# Changes to a minibinder against a BlaI/MecI/CopY family regulator

The target was a BlaI/MecI/CopY family transcriptional regulator from an unclassified Anaerotignum, possibly just one domain of it.

Target sequence: MNTGRLASSSEQKVLNVLLESDTKMTVKEVCKIIKEKDGIEWNVRTVSTFLVRLEEKKLVEHEKIGITNHYYPIVEGEAYKMKASKNFLKSYFNGSFTNMLSAFTDSGELTKEDVKELRDIIDKLK

Starting binder sequence: MPRVRRLYRLVRKIRRALRRFLPRRARSPRERRRAMRDALVFVYILKRAIRRLEAEEERRRRRRRRR

The two are predicted to dock like this:
Amino acid sequence: MNTGRLASSSEQKVLNVLLESDTKMTVKEVCKIIKEKDGIEWNVRTVSTFLVRLEEKKLVEHEKIGITNHYYPIVEGEAYKMKASKNFLKSYFNGSFTNMLSAFTDSGELTKEDVKELRDIIDKLK
Amino acid sequence: MPRVRRLYRLVRKIRRALRRFLPRRARSPRERRRAMRDALVFVYILKRAIRRLEAEEERRRRRRRRR
Repeated sequence: MNTGRLASSSEQKVLNVLLESDTKMTVKEVCKIIKEKDGIEWNVRTVSTFLVRLEEKKLVEHEKIGITNHYYPIVEGEAYKMKASKNFLKSYFNGSFTNMLSAFTDSGELTKEDVKELRDIIDKLK
Repeated sequence: MPRVRRLYRLVRKIRRALRRFLPRRARSPRERRRAMRDALVFVYILKRAIRRLEAEEERRRRRRRRR
């Protein structure tokens, strides 16, 4: 389950677009973003193929809204992906969410107010 | 919902910070891609948490209006 099941390089570009999006996306919207980010003009058919492959790998799903499919990343049953997030923190921030927040505050990317709000929200959602 | 809007802005700030921070720390192109993927998953999970908060606030508002 944990090996050889990851997205290909091209499929990863599509998955990253969905991960970065605030909303579920149509194939046309994905095409537009990939052209903007990577300068790659994939047609709808090509992007649809990558989305089908990602669905087969259980990395994305879709919901039909009206007559159009809208795609989003799968996060249910995400113990593996939560473990990947913990490994990310371990690799780069000594396993500490606080160290990540401090680094971003020191770099000016986040304010101390931003950090306080983030802590409060995460504490409420546990 | 002013608080939820601030939280979405905060998530975008975190995503931007990770995009700038991780390439400087990664030791190889493969490590950079993996780290960015893992960081984006982390950010997406935060966005889900915010959507749950939004839904909870909406349920509280509807209960108050029914009284």

Every structure and outcome here reflects how a prediction model saw the interface, and none was measured in a laboratory.

## Candidate 1: R20K

The first change swapped arginine for lysine in the binder's first helix. R20 had no contacts to assign, because the starting design could not be placed reliably on the target. By the score, the candidate was level with the start, which remained the incumbent. Its placement was just as uncertain, so trading one positive side chain for another had settled nothing.

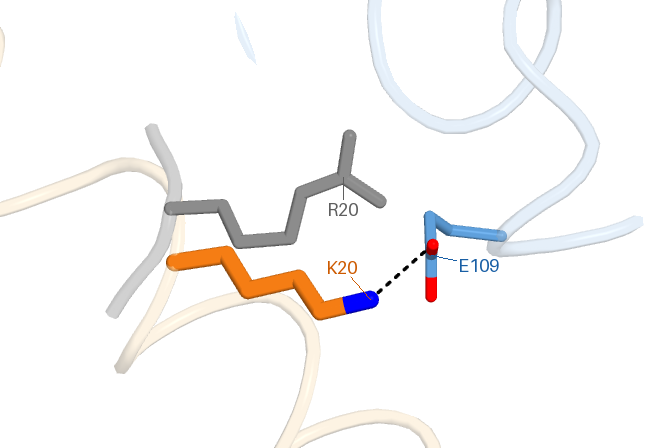
R20K is shown near target E109, with the old side chain gray, the new one orange and the target's residues blue. Here and below, any dashes link polar atoms that lie close in one sampled model; a bond that most other predictions lack is treated as absent in the text.

## Candidate 2: L7R

Binder L7, also in the first helix and without known partners, became a charged arginine. The score did not separate this candidate from the incumbent, and the change was dropped. With neither design docked convincingly, the tie said little about what position 7 preferred.

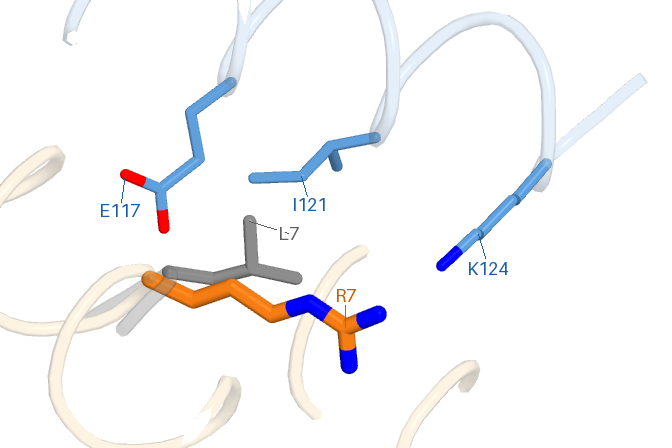
L7R is shown with target E117, I121 and K124.

## Candidate 3: Y44G

In the binder's second helix, Y44 was cut back to glycine. Its contacts, too, were unknown. The result was another tie, and tyrosine stayed. Removing this large ring still left the binder without a dependable position.

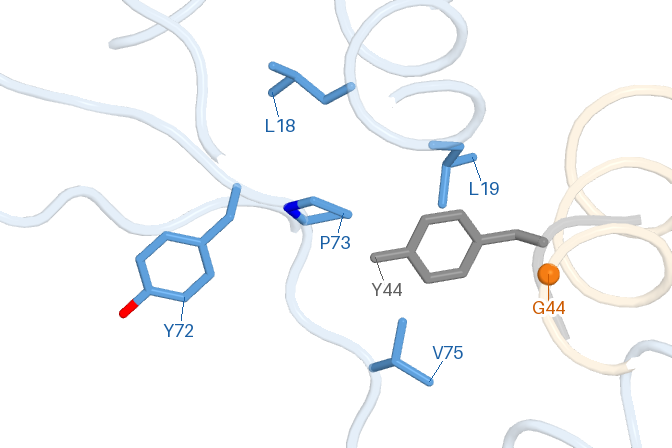
Y44G is shown with target L18, L19, Y72, P73 and V75.

## Candidate 4: V41G

Glycine replaced binder V41, about a turn earlier in the same helix and likewise without assignable contacts. This candidate was superior by the score and became the incumbent. The binder now had a credible placement, with G41 just grazing target K81, A84 and S85. Glycine usually destabilizes a helix and offers little contact itself, so the likely benefit was room: the branched valine may have kept the two backbones from approaching.

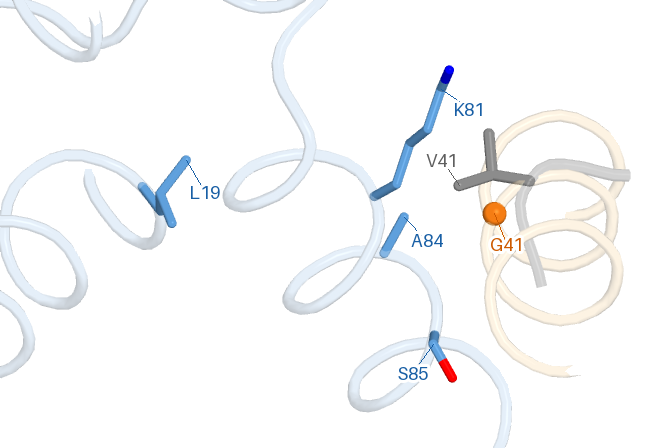
V41G is shown with target L19, K81, A84 and S85.

## Candidate 5: A35L

Binder A35, in the second helix, rested against target Y92 and was enlarged to leucine. The candidate proved inferior by the score, so alanine was retained. The model could no longer place the binder with confidence. Leucine normally suits an aromatic neighbor, but a gap already filled by a methyl group probably could not take it.

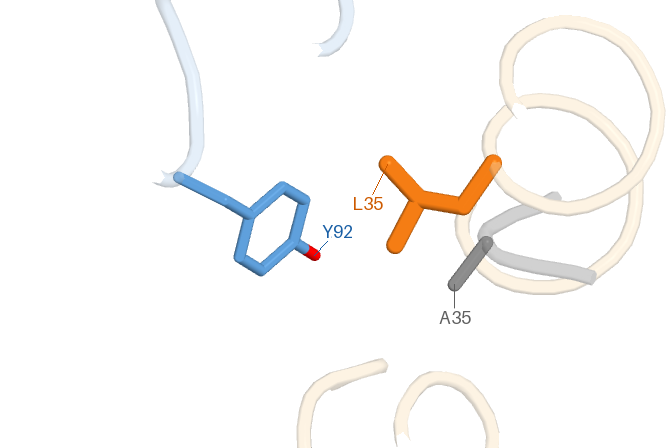
A35L is shown beside target Y92.

## Candidate 6: L46Y

Tyrosine replaced binder L46, a second-helix residue with no consistent target partner at this stage. By the score it was inferior to the incumbent and was discarded. The docking again became uncertain. No lost contact explained this, though a rigid ring with a polar tip may have crowded the interface or the binder's own core.

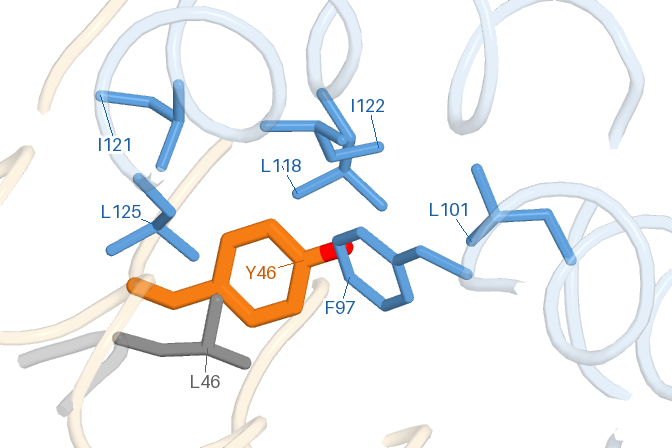
L46Y is laid onto the earlier design's pose, with target F97, L101, L118, I121, I122 and L125.

## Candidate 7: F21A

Binder F21, in the first helix, nestled among target Y92, F93 and F104. It was trimmed to alanine. The incumbent held, as the candidate was inferior by the score. No reliable arrangement of the complex remained. A methyl group could hardly span that aromatic cluster, suggesting that the phenyl ring had been an anchor.

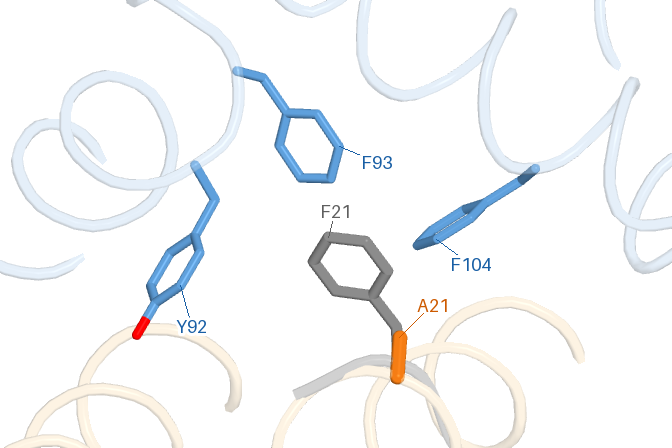
F21A is laid onto the earlier design's pose, with target Y92, F93 and F104.

## Candidate 8: F42V

Binder F42, in the second helix, lay against target S85, F97 and M100 and was reduced to valine. The score rated the candidate far superior, and it took over as the incumbent, carrying V41G with it.

V42 kept those partners and added target F88. Contacts also appeared farther away: binder R6 met target E117, binder I45 met target L125, and binder I50 met target I121. The ring had probably propped the surfaces apart, whereas a smaller aliphatic group let both helices settle.

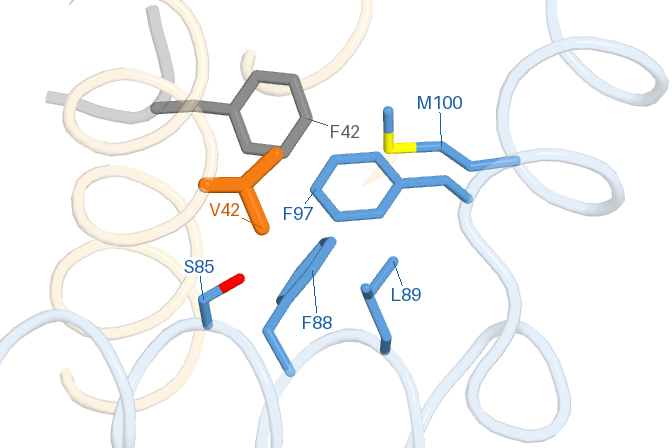
F42V is shown with target S85, F88, L89, F97 and M100.

## Candidate 9: L18F

Phenylalanine replaced binder L18, which touched target F88 and F104 from the first helix. The two designs were comparable by the score, and leucine stayed. F18 preserved both contacts and also reached target M100. The site apparently had room for a ring, but leucine may already have covered the surface that mattered.

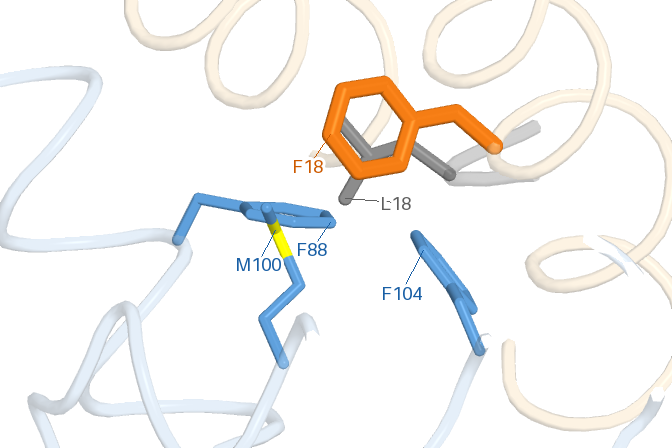
L18F is shown with target F88, M100 and F104.

## Candidate 10: L10E

Binder L10, in the first helix, sat against target D114, E117 and L118. It became glutamate. This change left the candidate far inferior by the score and was rejected. The predicted complex lost its definition. Glutamate probably carried a double cost, taking a nonpolar partner from target L118 while bringing negative charge next to the target's acidic side chains.

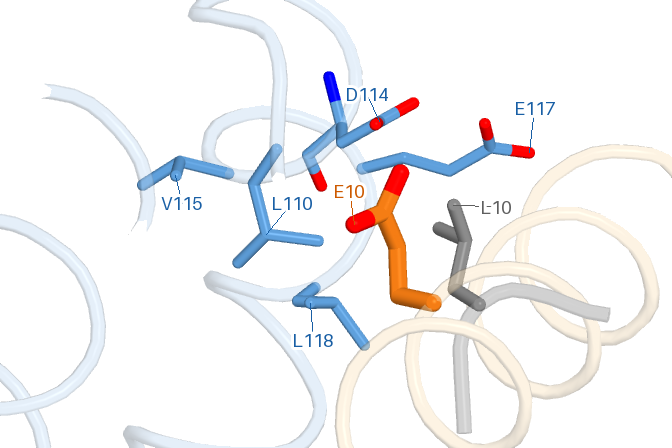
L10E is laid onto the earlier design's pose, with target L110, D114, V115, E117 and L118.

## Candidate 11: V42L

Position 42 of the binder was changed again, to leucine, where valine touched target S85, F88, F97 and M100. The candidate matched the incumbent by the score without displacing it. L42 held the same partners and extended to target L89. Since leucine served as well as valine, the earlier trouble with phenylalanine seemed to lie in its broad, rigid ring.

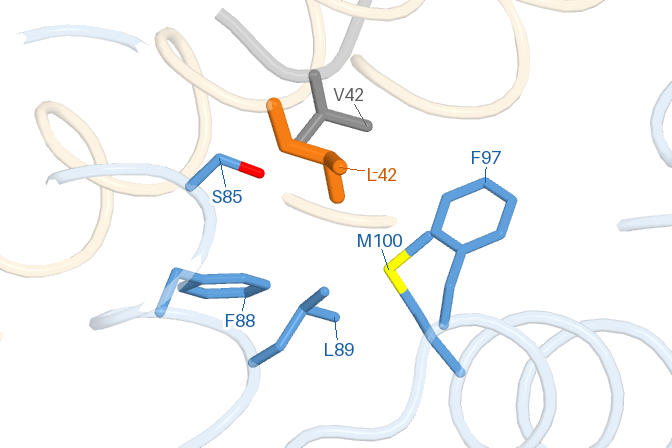
V42L is shown with target S85, F88, L89, F97 and M100.

## Candidate 12: K13L

Binder K13, in the first helix, leaned on target L110 and formed a salt bridge with target D114. Leucine took its place. The score showed no real difference, so lysine was kept. L13 maintained the contact with target L110 but could not pair with the acid. Either the salt bridge contributed little, as is common for exposed ones, or better nonpolar contact offset its loss.

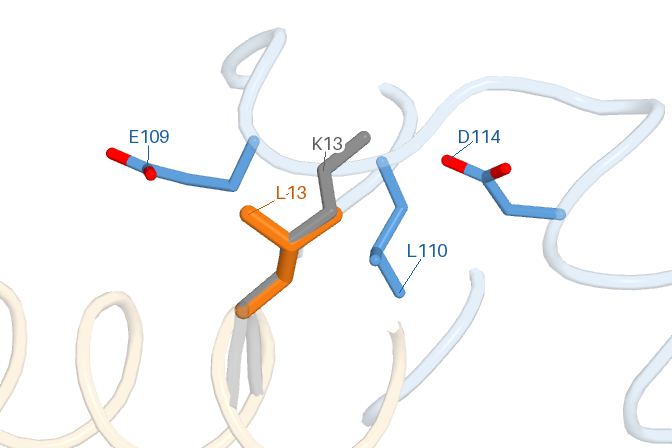
K13L is shown with target E109, L110 and D114, with the old binder laid onto the new pose.

## Candidate 13: A26V

Binder A26, in the loop between the helices, only brushed target Y92 and was enlarged to valine. Superior by the score, this candidate became the incumbent, with V41G and F42V still in place.

V26 made firm contact with the tyrosine, and binder I45 gained a contact with target F97. The added methyl groups probably filled a gap and steadied the binder. Position 35 faced the same target residue but had not accepted leucine, which suggested that the value of extra bulk depended on the space available.

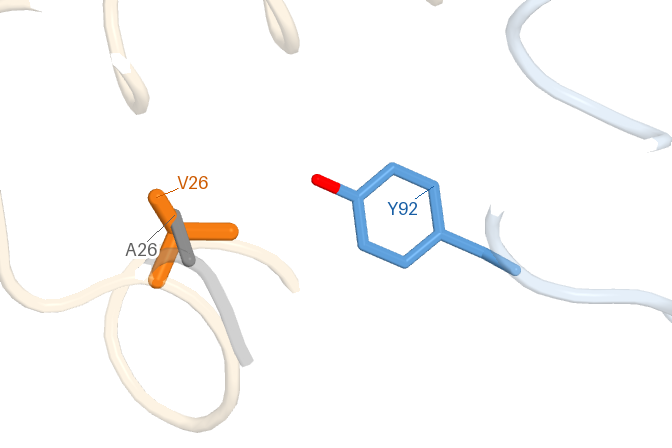
A26V is shown beside target Y92.

## Candidate 14: R30V

Valine replaced binder R30, which lay early in the second helix and had no lasting contact with the target. The outcome was a draw by the score, and arginine remained. V30 found no regular partner either, so the position was probably too far from the interface to matter.

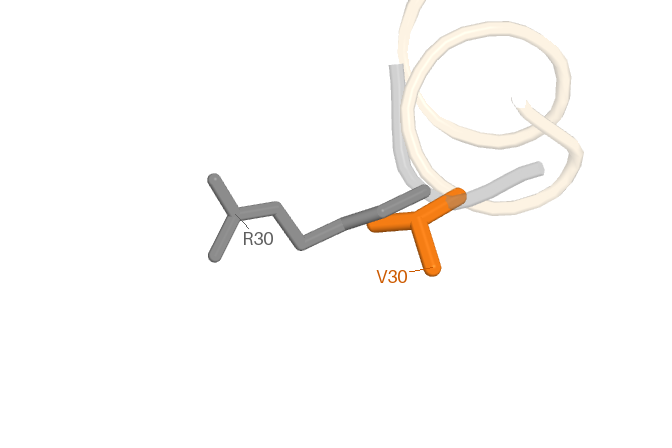
R30V is shown with no target residue close enough to be drawn.

## Candidate 15: R6S

Binder R6, in the first helix, lay along target E117 and formed a salt bridge with it. It was shortened to serine. The candidate came out inferior by the score and was set aside.

S6 no longer engaged the target. Binder R9 picked up salt bridges with target D114 and E117, but binder R3 lost its bridge to target D120. Binder L7 left target L118, while binder I14 shifted from target L101 to L118. The long arginine had apparently helped to position the helix, and the substitute contacts did not make up for it.

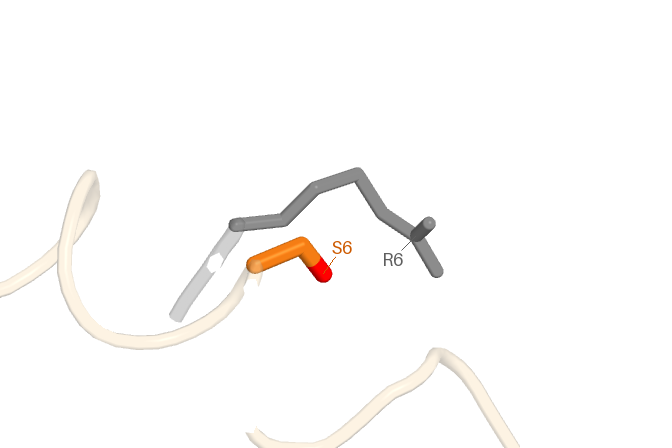
R6S is shown with the old binder laid onto the new pose and no target residue close enough to be drawn.

## Candidate 16: Y44H

Histidine replaced binder Y44, which now rested on target K81 from the second helix. By the score, neither design had the advantage, and the incumbent stood. H44 stayed against the lysine and added a hydrogen bond to target E78. That bond may have done little more than replace bonds to water.

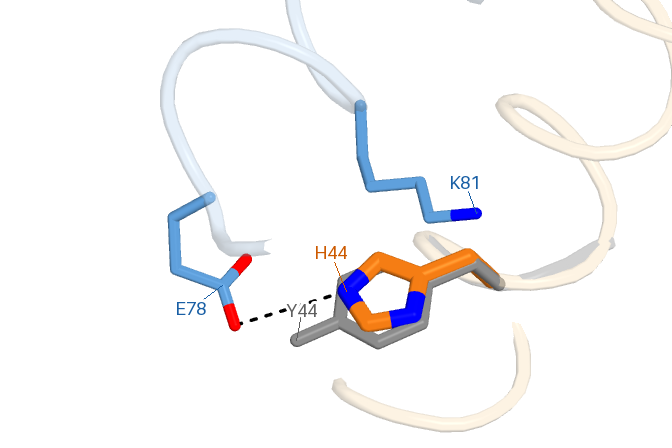
Y44H is shown with target E78 and K81, with the old binder laid onto the new pose.

## Candidate 17: L18M

Binder L18, still against target F88 and F104, was changed to methionine. The candidate was on a par with the incumbent by the score and was not adopted. Like phenylalanine before it, M18 kept both partners and reached target M100, although binder I45 lost touch with target F97. The site seemed to accept sizable hydrophobic groups of quite different shapes.

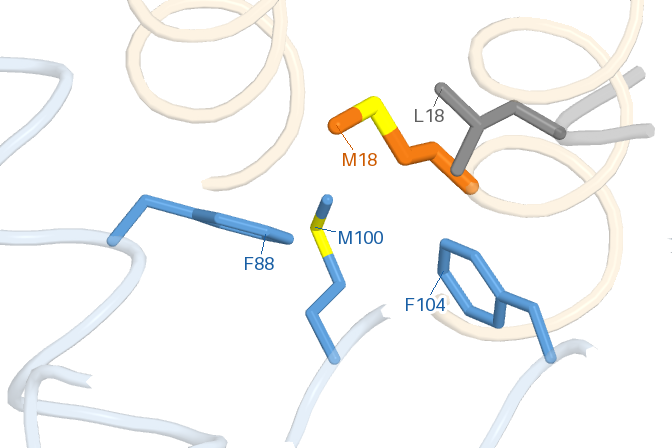
L18M is shown with target F88, M100 and F104.

## Candidate 18: F21H

Histidine replaced binder F21 amid target Y92, F93 and F104. The score put this candidate far below the incumbent, and the inferior design was dropped.

H21 kept only target F104 from that cluster and made a hydrogen bond to target S107. Binder R25 moved onto target F93 and hydrogen-bonded to the backbone of target Y92, while binder L22 lost target Y92 and binder I45 lost target F97. Together with the alanine result, this implied that the site needed a large nonpolar group, for which a smaller polar ring was a poor substitute.

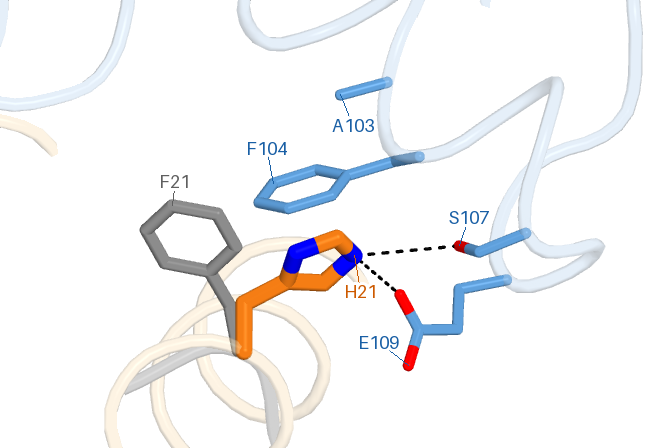
F21H is shown with target A103, F104, S107 and E109, with the old binder laid onto the new pose.

## Candidate 19: I14Y

Binder I14, in the first helix, fitted against target L101 and L110 and was changed to tyrosine. The candidate was far inferior by the score, so isoleucine stayed. The model could not settle on a binding arrangement. Tyrosine was probably too long for the space by these leucines, and its hydroxyl would have been costly to bury.

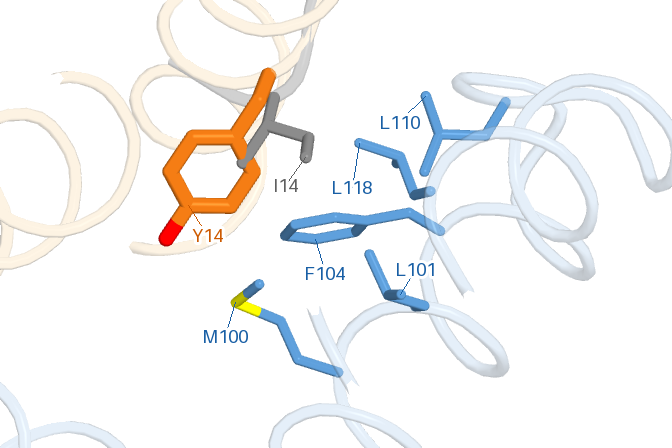
I14Y is laid onto the earlier design's pose, with target M100, L101, F104, L110 and L118.

## The resulting design

The best design overall was candidate 13, combining V41G, F42V and A26V. It was far superior to the start by the score, and its interface was predicted with confidence.

Final binder sequence: MPRVRRLYRLVRKIRRALRRFLPRRVRSPRERRRAMRDALGVVYILKRAIRRLEAEEERRRRRRRRR

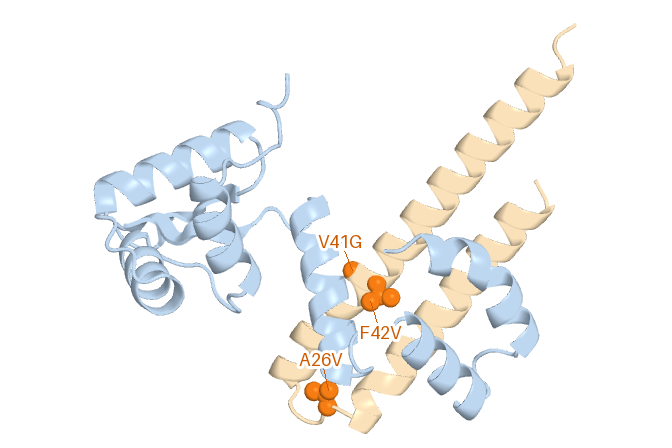
The whole final complex is shown with the target pale blue, the binder pale orange and the side chains that differ from the start as orange spheres.

## What this target wants from a binder

The predictions favored a closely fitted hydrophobic face spread over both binder helices. In the first helix, that meant leucine at 10 against target L118, isoleucine at 14 against target L101 and L110, and phenylalanine at 21 among target Y92, F93 and F104. Position 18 accepted leucine, phenylalanine or methionine.

In the second helix, the predictions favored restraint: alanine at 35, glycine at 41, and valine or leucine at 42, facing target F88, F97 and M100. Leucine was preferred to tyrosine at 46, which touched target F97 in the final model. The loop benefited from valine at 26 against target Y92.

Positive binder residues complemented the target's acids around this core. Arginine at 6, paired with target E117, was favored over serine, whereas the charge at 13 was replaceable. Binder R3, R20 and R48 also bridged to target D120, E109 and E78, respectively, though their contributions were not established.

The predictions disfavored bulk at 14, 35, 41, 42 and 46, negative charge at 10, and small or polar residues at 21. An added contact or hydrogen bond did not by itself improve predicted binding, and the gains seemed to come from side chains sized to the space the target offered.